Student: The target is a DUF5655 domain-containing protein from Planctomycetota.

Target sequence: MSDDFQSRLESAIARGRRRAEHEASQERQKEMSEEELKRLHTSYRLSLSEQIETAVRRVADHFPGFRYESVFGEEGWGAACYRDDLRLDAGRRTNLYSRLELVIRPYSDLRVLDLKGKGTVMNRELFNRTHYTKIAEVETEDFSQLIDSWAIEYAEMYSAKSSTS

Starting minibinder: NSEPFTSEEVAKLRRELLRTLRKNKGKLPPSSAEELEDFISSDLFARMLRGGDSELARALIRFMRRIARAQ

A model of the two together, with the target as the first chain:
């Protein structure tokens, strides 16, 4: 009789330990290897960087004077478009620059696919954004939609700003 | 084509892509060149092509052409 509580307590503790061990084992079985994650990341990065080039090229082609470049540096793979303008402001000449840059960043220890976008219109930074998802959980359509959305947003902002001069 | 690659076609494409990458390594940061070489050499690359992902092959070919044209 007096040992019933102690026995039940010990059993509950043992069950809790077994449950934790089972959950840890299942988690290890579900994890992709580091090498598989790196390779999958590269495949996404190649595909999405091409979609970035398409979207950014279309922005560049829509506005006269924009130049286009592919980006494949240390910061990521993607594209940029840019232009320089001259404004007379109270008799002064001011150089105004505009740039849209979208990249997929390199693989990192965070194990994420990472989209970064920077938009500058006539010397004003309008956005500097990051969107990321665990590589194993990526839905490429979500990234594709963001790429198009950010490029379209930039074009809207540039058009509005350039029209007010 | 949209058909899956045979193992022989994968080996041929891998050799061609690696040759092009090595010719143009100076146009990429060393880390990017290493990453591409590792990917092209990987079993995952082969599995995706044999599984019918011909868009991956085309994306890589277009990417290599962009690098080759870069200054």
């Amino acid at each position: 009789m007096s040992d019933d509580f102690q026995s039940r307590l010990e059993s509950a503790i043992a069950r809790g330990r077994r449950r934790a061990e089972h959950e840890a084992s299942q988690e290890r079985q579900k994890e992709m290897s580091e090498e598989e994650l790196k390779r999958l990341h590269t495949s996404y990065r190649l595909s999405l960087s091409e979609q970035i080039e398409t979207a950014v090229r279309r922005v560049a082609d829509h506005f006269p004077g924009f130049r286009y470049e592919s980006v494949f540096g240390e910061e990521g793979w993607g594209a940029a478009c840019y232009r320089d303008d001259l404004r007379l402001d109270a008799g002064r000449r001011t150089n105004l620059y505009s740039r849209l840059e979208l990249v997929i960043r390199p693989y990192s220890d965070l194990r994420v696919l990472d989209l970064k976008g920077k938009g500058t219109v006539m010397n004003r930074e309008l956005f500097n954004r990051t969107h990321y998802t665990k590589i194993a959980e990526v839905e490429t359509e979500d990234f594709s939609q963001l790429i198009d959305s950010w490029a379209i947003e930039y074009a809207e902002m540039y058009s509005a700003k350039s029209s007010t001069s | 084509n949209s058909e899956p690659f045979t193992s022989e076609e994968v080996a041929k494409l891998r050799r061609e892509l690696l040759r092009t990458l090595r010719k143009n390594k100076g146009k990429l940061p060393p880390s990017s060149a290493e990453e591409l070489e590792d990917f092209i050499s990987s079993d995952l690359f082969a599995r995706m092509l044999r599984g019918g992902d011909s868009e991956l092959a085309r994306a890589l070919i277009r990417f290599m052409r962009r690098i080759a044209r870069a200054q």

Tutor: Every structure and binding outcome here is computed, and none is measured in an experiment.

Student: The first step makes the binder substitutions Ser32→Asp and Ile67→Val. Ser32, in helix 2, hydrogen-bonds to target Trp77, while Ile67, in helix 4, has no steady contact. What happens?

Tutor: Predicted affinity increases greatly, and this becomes the current lead. Asp32 keeps the hydrogen bond and adds a salt bridge to target Arg45, while Val67 rests against target Phe72. A short carboxylate probably suits this spot by serving both polar partners, though either substitution could contribute.

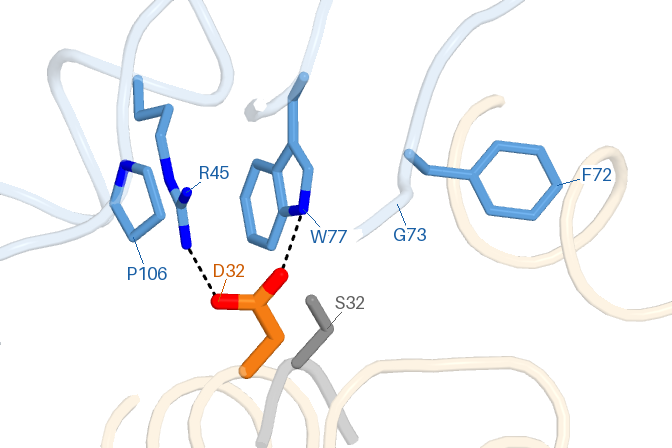
Ser32→Asp near target Arg45 and Trp77, with the old side chain gray, the new one orange and target residues blue. Dashes in these pictures mark polar contacts in a single prediction; only those that persist from model to model count as bonds in the text.

Student: In helix 4, Arg62 and Arg66 form salt bridges with target Glu50 and Glu53, respectively. What about Arg62→His with Arg66→Tyr?

Tutor: That is a poorer predicted binder. His62 hydrogen-bonds to target Glu53, and Tyr66 lies against target Ser70 and Phe72. Binder Arg58 picks up Glu50, but this apparently cannot replace both original charge pairs.

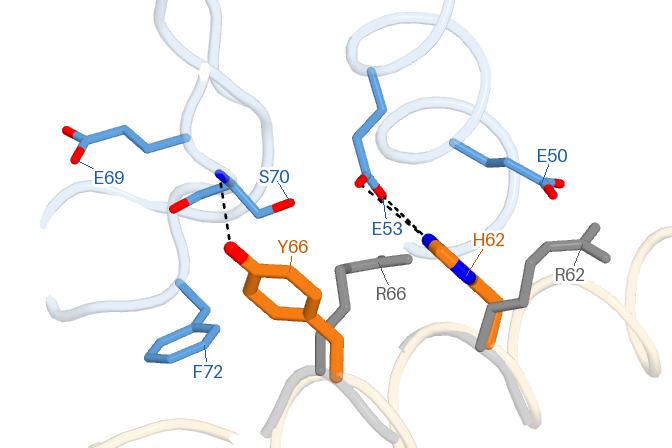
Arg62→His and Arg66→Tyr with target Glu50, Glu53, Ser70 and Phe72.

Student: Suppose Arg62→Thr comes with Phe63→Trp, where the phenylalanine sits against target Leu46, Phe72 and Trp77?

Tutor: The modelled interface deteriorates. Trp63 keeps the same partners, but Thr62 has none, and binder Arg58 again takes over target Glu50. The lost arginine, the bulkier ring or both may be responsible.

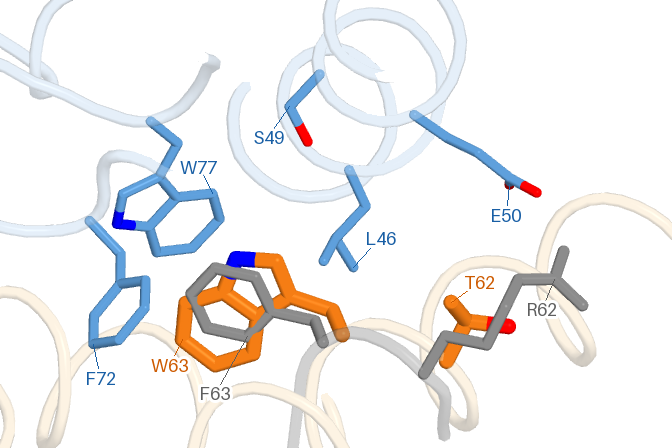
Arg62→Thr and Phe63→Trp with target Leu46, Glu50, Phe72 and Trp77.

Student: In helix 2, Leu36 touches target Trp77, and Phe39 spans target Arg39, Thr42, Ser43 and Leu46. How do Leu36→Ala and Phe39→Asn fare?

Tutor: Predicted affinity decreases sharply, and the binder finds no reliable placement. Removing so much hydrophobic surface likely undermines the middle of the interface, although there are no trustworthy contacts to inspect.

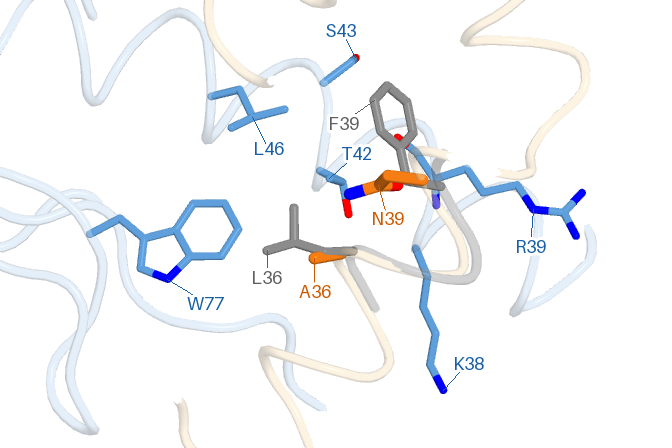
Leu36→Ala and Phe39→Asn, laid onto the earlier pose, with target Arg39, Leu46 and Trp77.

Student: What follows from Asp32→Ala and Val67→Met, given that Asp32 engages target Arg45 and Trp77, and Val67 meets target Phe72?

Tutor: This is expected to be a much weaker binder. Met67 still reaches Phe72 and Ala32 still touches Trp77, but the aspartate's salt bridge and hydrogen bond are gone, which is the likelier cause.

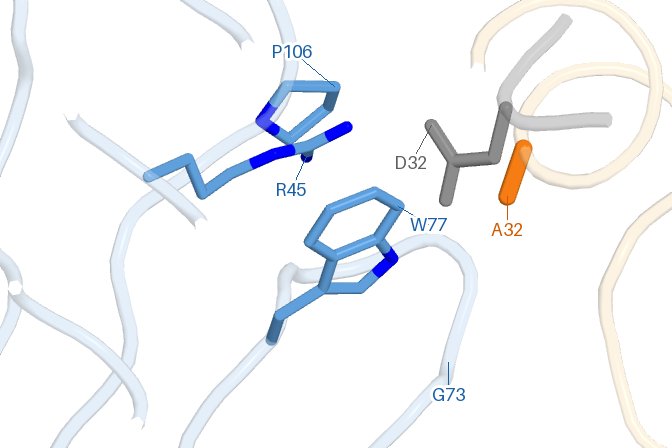
Asp32→Ala with target Arg45, Gly73 and Trp77.

Student: And Asp32→Gly with Leu56→Arg? That helix 4 leucine lies against target Ser43 and Leu46.

Tutor: The pair is predicted to destabilize the complex considerably. Gly32 only grazes target Trp77, while Arg56 hydrogen-bonds to Ser43 and trades Leu46 for target Tyr44. Beyond those lost contacts, glycine's flexibility may loosen helix 2.

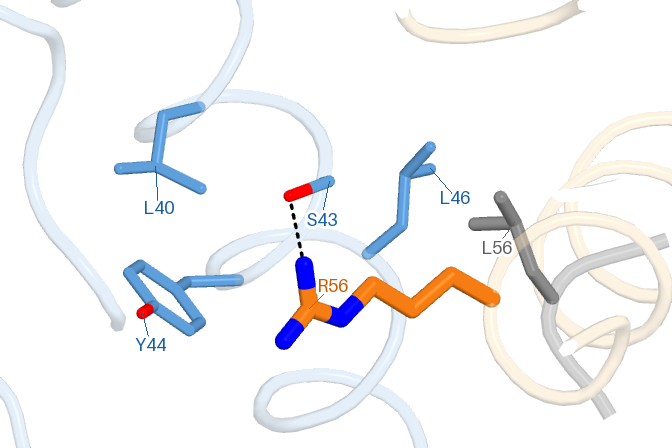
Leu56→Arg with target Ser43, Tyr44 and Leu46.

Student: Next come Asp32→Asn and Ala59→Asp. The alanine, in helix 4, just brushes target Leu46 and Glu50.

Tutor: The result is a far poorer predicted binder. Asn32 hydrogen-bonds to the backbone of target Gly73 but forms no salt bridge, suggesting that aspartate's shape alone is insufficient. Asp59 may also be costly, since it places a charge against Leu46 and near the acidic Glu50.

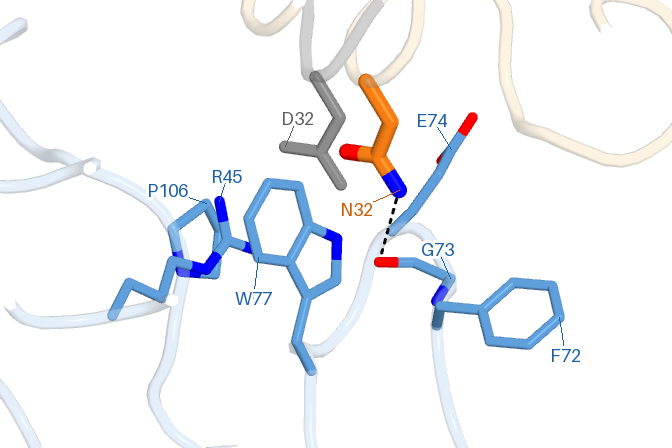
Asp32→Asn with target Arg45, Gly73 and Trp77.

Student: Lys27, in helix 1, skims target Phe72, and Pro29, in the following loop, rests on target Gly73 and Glu74. What do Lys27→Ile and Pro29→Asn do?

Tutor: Predicted affinity decreases. Ile27 makes fuller contact with Phe72, but Asn29 hardly reaches the proline's partners. That looser fit, perhaps with a more flexible loop, seems to outweigh the gain.

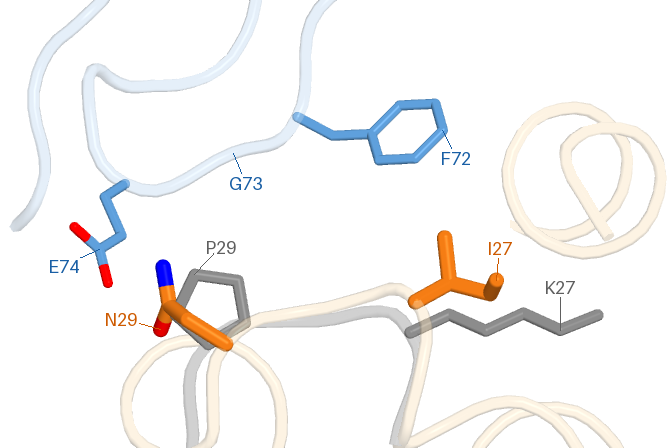
Lys27→Ile and Pro29→Asn with target Phe72, Gly73 and Glu74.

Student: How about Asp32→Tyr and Leu36→Met, at two positions that touch target Trp77?

Tutor: The modelled interface deteriorates badly. Tyr32 leans on target Arg45 and Trp77 and hydrogen-bonds to the Gly73 backbone, while Met36 adds target Leu46. Extra packing appears to be a poor exchange for the aspartate's charge pair.

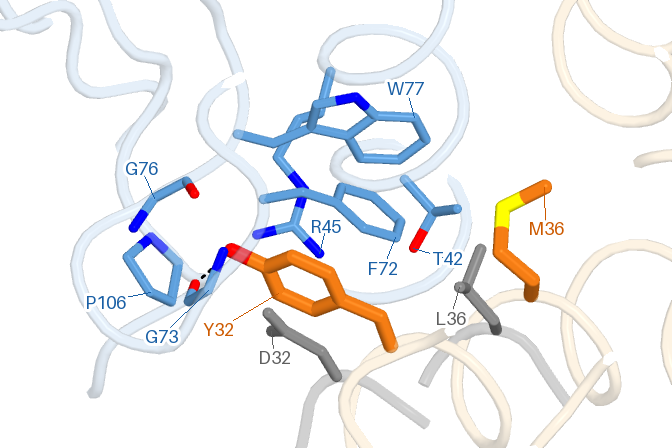
Asp32→Tyr and Leu36→Met with target Arg45, Gly73 and Trp77.

Student: The next step pairs Glu3→Ile, in a loop without steady target contact, with Pro29→Arg, beside target Gly73 and Glu74. What is the outcome?

Tutor: It is a better predicted binder and becomes the current lead, carrying Asp32 and Val67 along. Arg29 keeps the proline's contacts, reaches target Pro106 and forms a salt bridge with Glu74. It also approaches the like-charged target Arg45, and binder Glu35 leaves target Arg45 and Thr42 for Lys38. The new contacts probably outweigh those costs. Ile3 stays off the target, but its effect is not isolated.

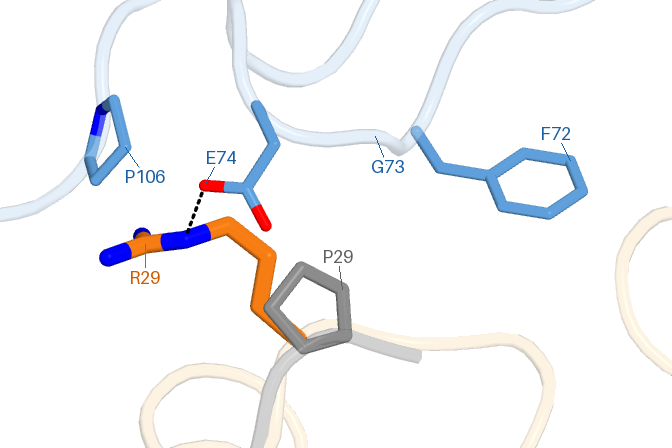
Pro29→Arg with target Gly73, Glu74 and Pro106.

Student: What of Phe5→Met in the opening loop and Ile40→Leu in helix 2? Neither original residue has a lasting target contact.

Tutor: They are predicted to destabilize the complex. The replacements do not engage the target either, and binder Val67 loses target Phe72. The contacts offer no direct explanation, though the binder's internal packing may shift.

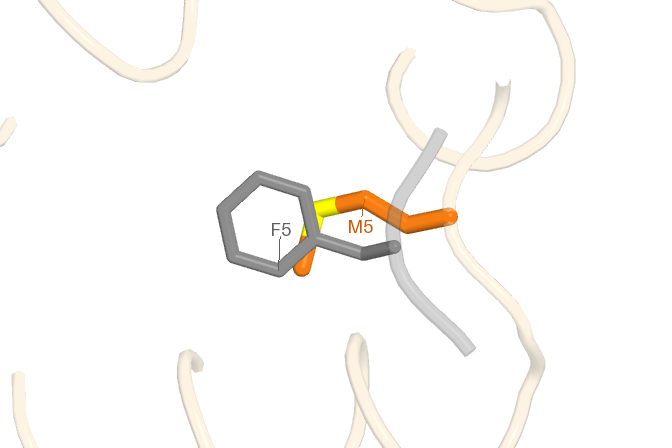
Phe5→Met, with no target residue close enough to draw.

Student: Asp38, in helix 2, pairs with target Arg39, much as Asp32 does with target Arg45. What happens with Asp32→Leu and Asp38→Ser?

Tutor: Predicted affinity decreases steeply, leaving no dependable binding arrangement. Neither replacement is charged, so the loss of both acidic partners for those arginines is a plausible reason.

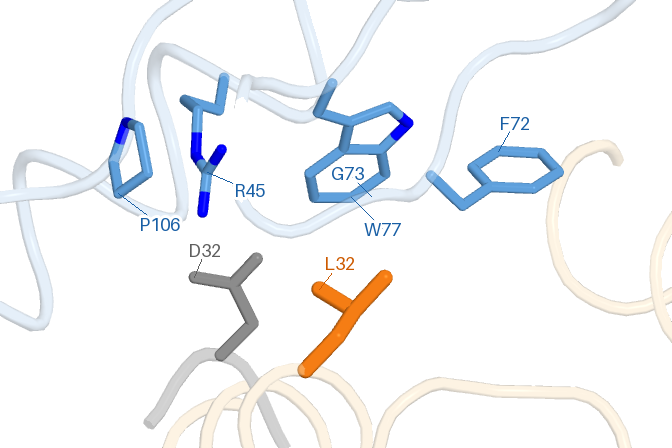
Asp32→Leu with target Arg45, Phe72 and Trp77.

Student: Binder Ser42, in a loop, and Leu44, in helix 3, both lie against target Arg39. How do Ser42→Ala and Leu44→Ile turn out?

Tutor: The variant is expected to be a weaker binder. Ala42 loses contact, Ile44 scarcely reaches Arg39, and binder Asp38 loses its salt bridge. The original pair may help hold that arginine in place.

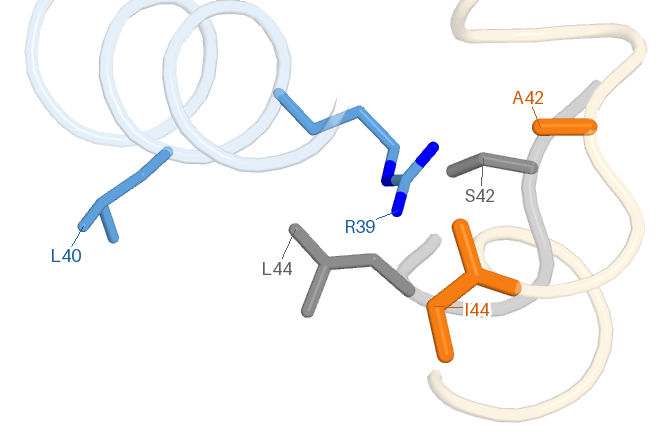
Ser42→Ala and Leu44→Ile with target Arg39 and Leu40.

Student: And Leu36→Val with Asp38→Trp, where the existing residues meet target Trp77 and Arg39, respectively?

Tutor: Here the modelled interface deteriorates. Both replacements keep those neighbours, but Trp38 offers packing in place of a salt bridge, and binder Phe39 loses touch with Arg39. The arginine seems better served by an acid, although valine's lower helix propensity could also matter.

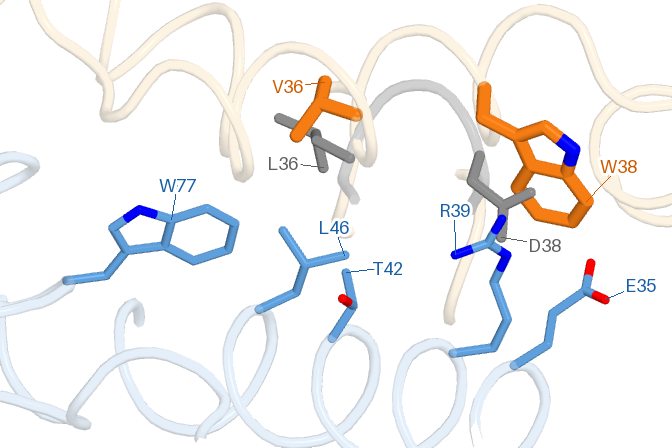
Leu36→Val and Asp38→Trp with target Arg39, Leu46 and Trp77.

Student: Consider Lys27→Tyr, at the fringe of target Phe72, and Leu60→Arg, where the helix 4 leucine contacts target Leu46.

Tutor: That gives a much poorer predicted binder, whose position on the target is uncertain. A likely cause is forcing a long, charged side chain into a hydrophobic contact, though the tyrosine may share the blame.

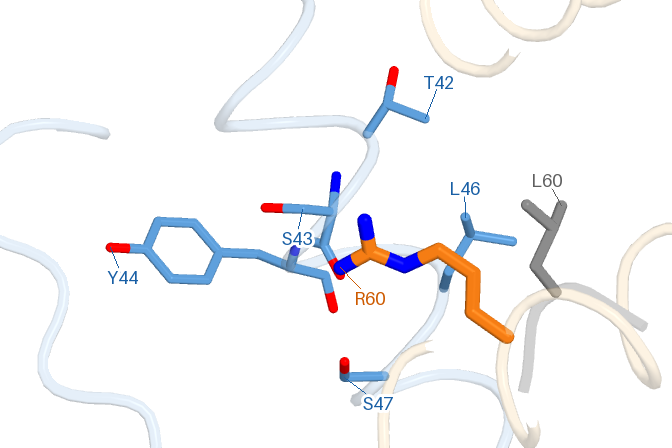
Leu60→Arg, laid onto the earlier pose, with target Ser43, Leu46 and Ser47.

Student: In the binder loop, Leu28 touches target Phe72, and Arg29 engages target Gly73, Glu74 and Pro106. What about Leu28→Ile and Arg29→Gln?

Tutor: Predicted affinity decreases. Ile28 retains Phe72, but Gln29 gives up Pro106 and the Glu74 salt bridge. Binder Glu35 regains its bonds to target Thr42 and Arg45 without making up the difference, which supports a useful role for Arg29.

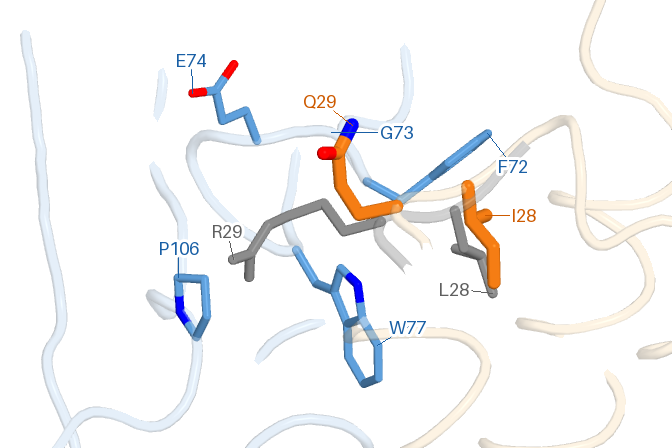
Leu28→Ile and Arg29→Gln with target Phe72, Glu74 and Pro106.

Student: In the current lead, Ala59 rests against target Glu50, and Arg66 bridges to target Glu50 and Glu53. What do Ala59→Tyr and Arg66→Phe bring?

Tutor: They are predicted to destabilize the complex severely. Tyr59 contacts target Leu46 and Glu50 and hydrogen-bonds to target Ser49, while Phe66 moves to target Ser70. These additions probably cannot repay the lost salt bridges.

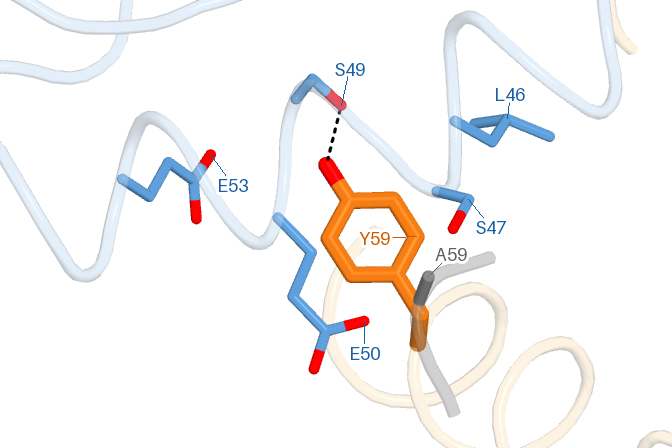
Ala59→Tyr with target Leu46, Ser49 and Glu50.

Student: What if Arg66→Met, at that same glutamate pair, accompanies Asp38→Arg, at the partner of target Arg39?

Tutor: A far weaker binder is expected. Arg38 has no steady contact, and Met66 settles against target Ser70 and Phe72. Charge pairing is lost at two separate sites, and Arg39 may repel the new arginine.

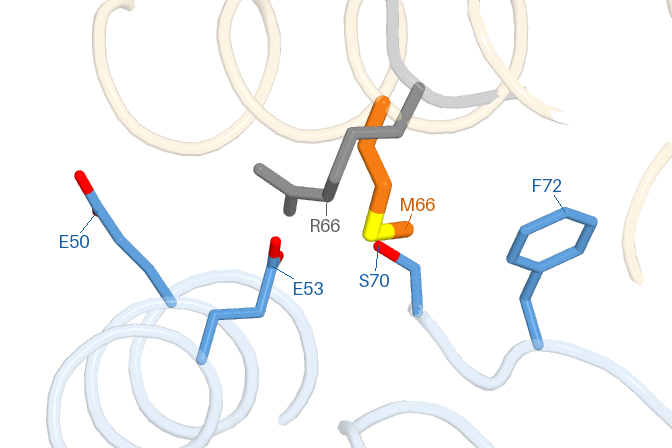
Arg66→Met with target Glu50, Glu53, Ser70 and Phe72.

Student: Thr20, in helix 1, and Phe45, in helix 3, make no steady target contact. How do Thr20→Ser and Phe45→Met fare?

Tutor: Predicted affinity is essentially unchanged, so the current lead stays. Neither replacement engages the target, and the contact shifts elsewhere seem to have little net effect.

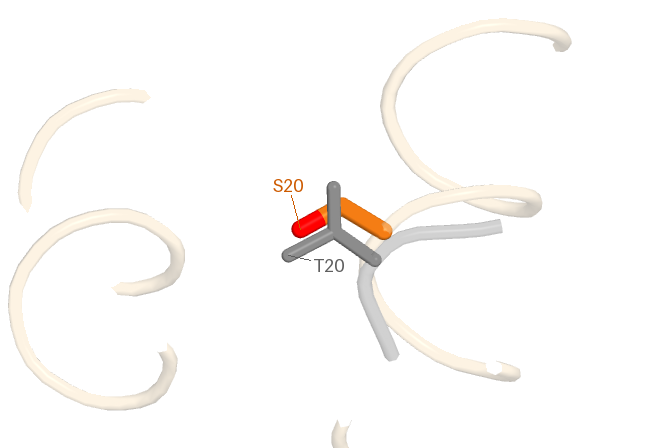
Thr20→Ser, with no target residue near enough to show.

Student: Which design comes out best overall?

Tutor: The one carrying Glu3→Ile, Pro29→Arg, Ser32→Asp and Ile67→Val. It is a far better predicted binder than the start, with a confidently modelled interface.

Its sequence is: NSIPFTSEEVAKLRRELLRTLRKNKGKLRPSDAEELEDFISSDLFARMLRGGDSELARALIRFMRRVARAQ

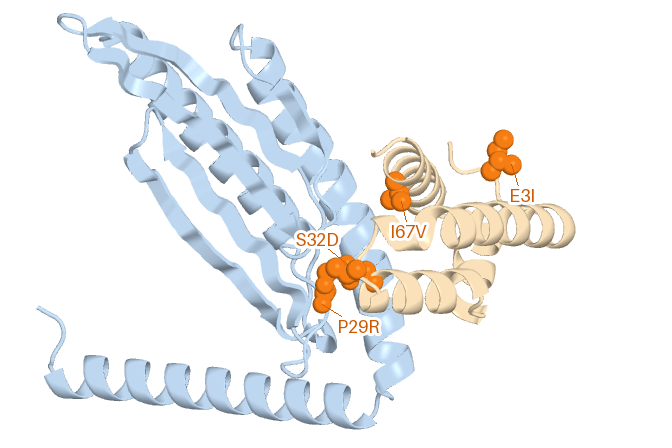
The whole final complex, with the target pale blue, the binder pale orange and side chains that differ from the start as orange spheres.

Student: So what does this target want from a binder?

Tutor: The predictions favor a hydrophobic centre ringed by matched charges, though paired substitutions leave individual contributions uncertain. Binder Leu36, Phe39, Leu56, Leu60 and Phe63 cover target Leu46 and Trp77, while binder Leu28 and Val67 meet target Phe72.

The most consistent preference is for aspartate at binder position 32, facing target Arg45 and Trp77: every variant replacing it is a much poorer predicted binder. The predictions also favor an acid at 38 for target Arg39, with binder Ser42 and Leu44 alongside, arginine at 29 for target Glu74, and arginines at 62 and 66 for target Glu50 and Glu53.

They argue against trading those salt bridges for extra packing, putting small or charged residues in place of the central hydrophobic ones, and assuming that a position away from the target is free to change.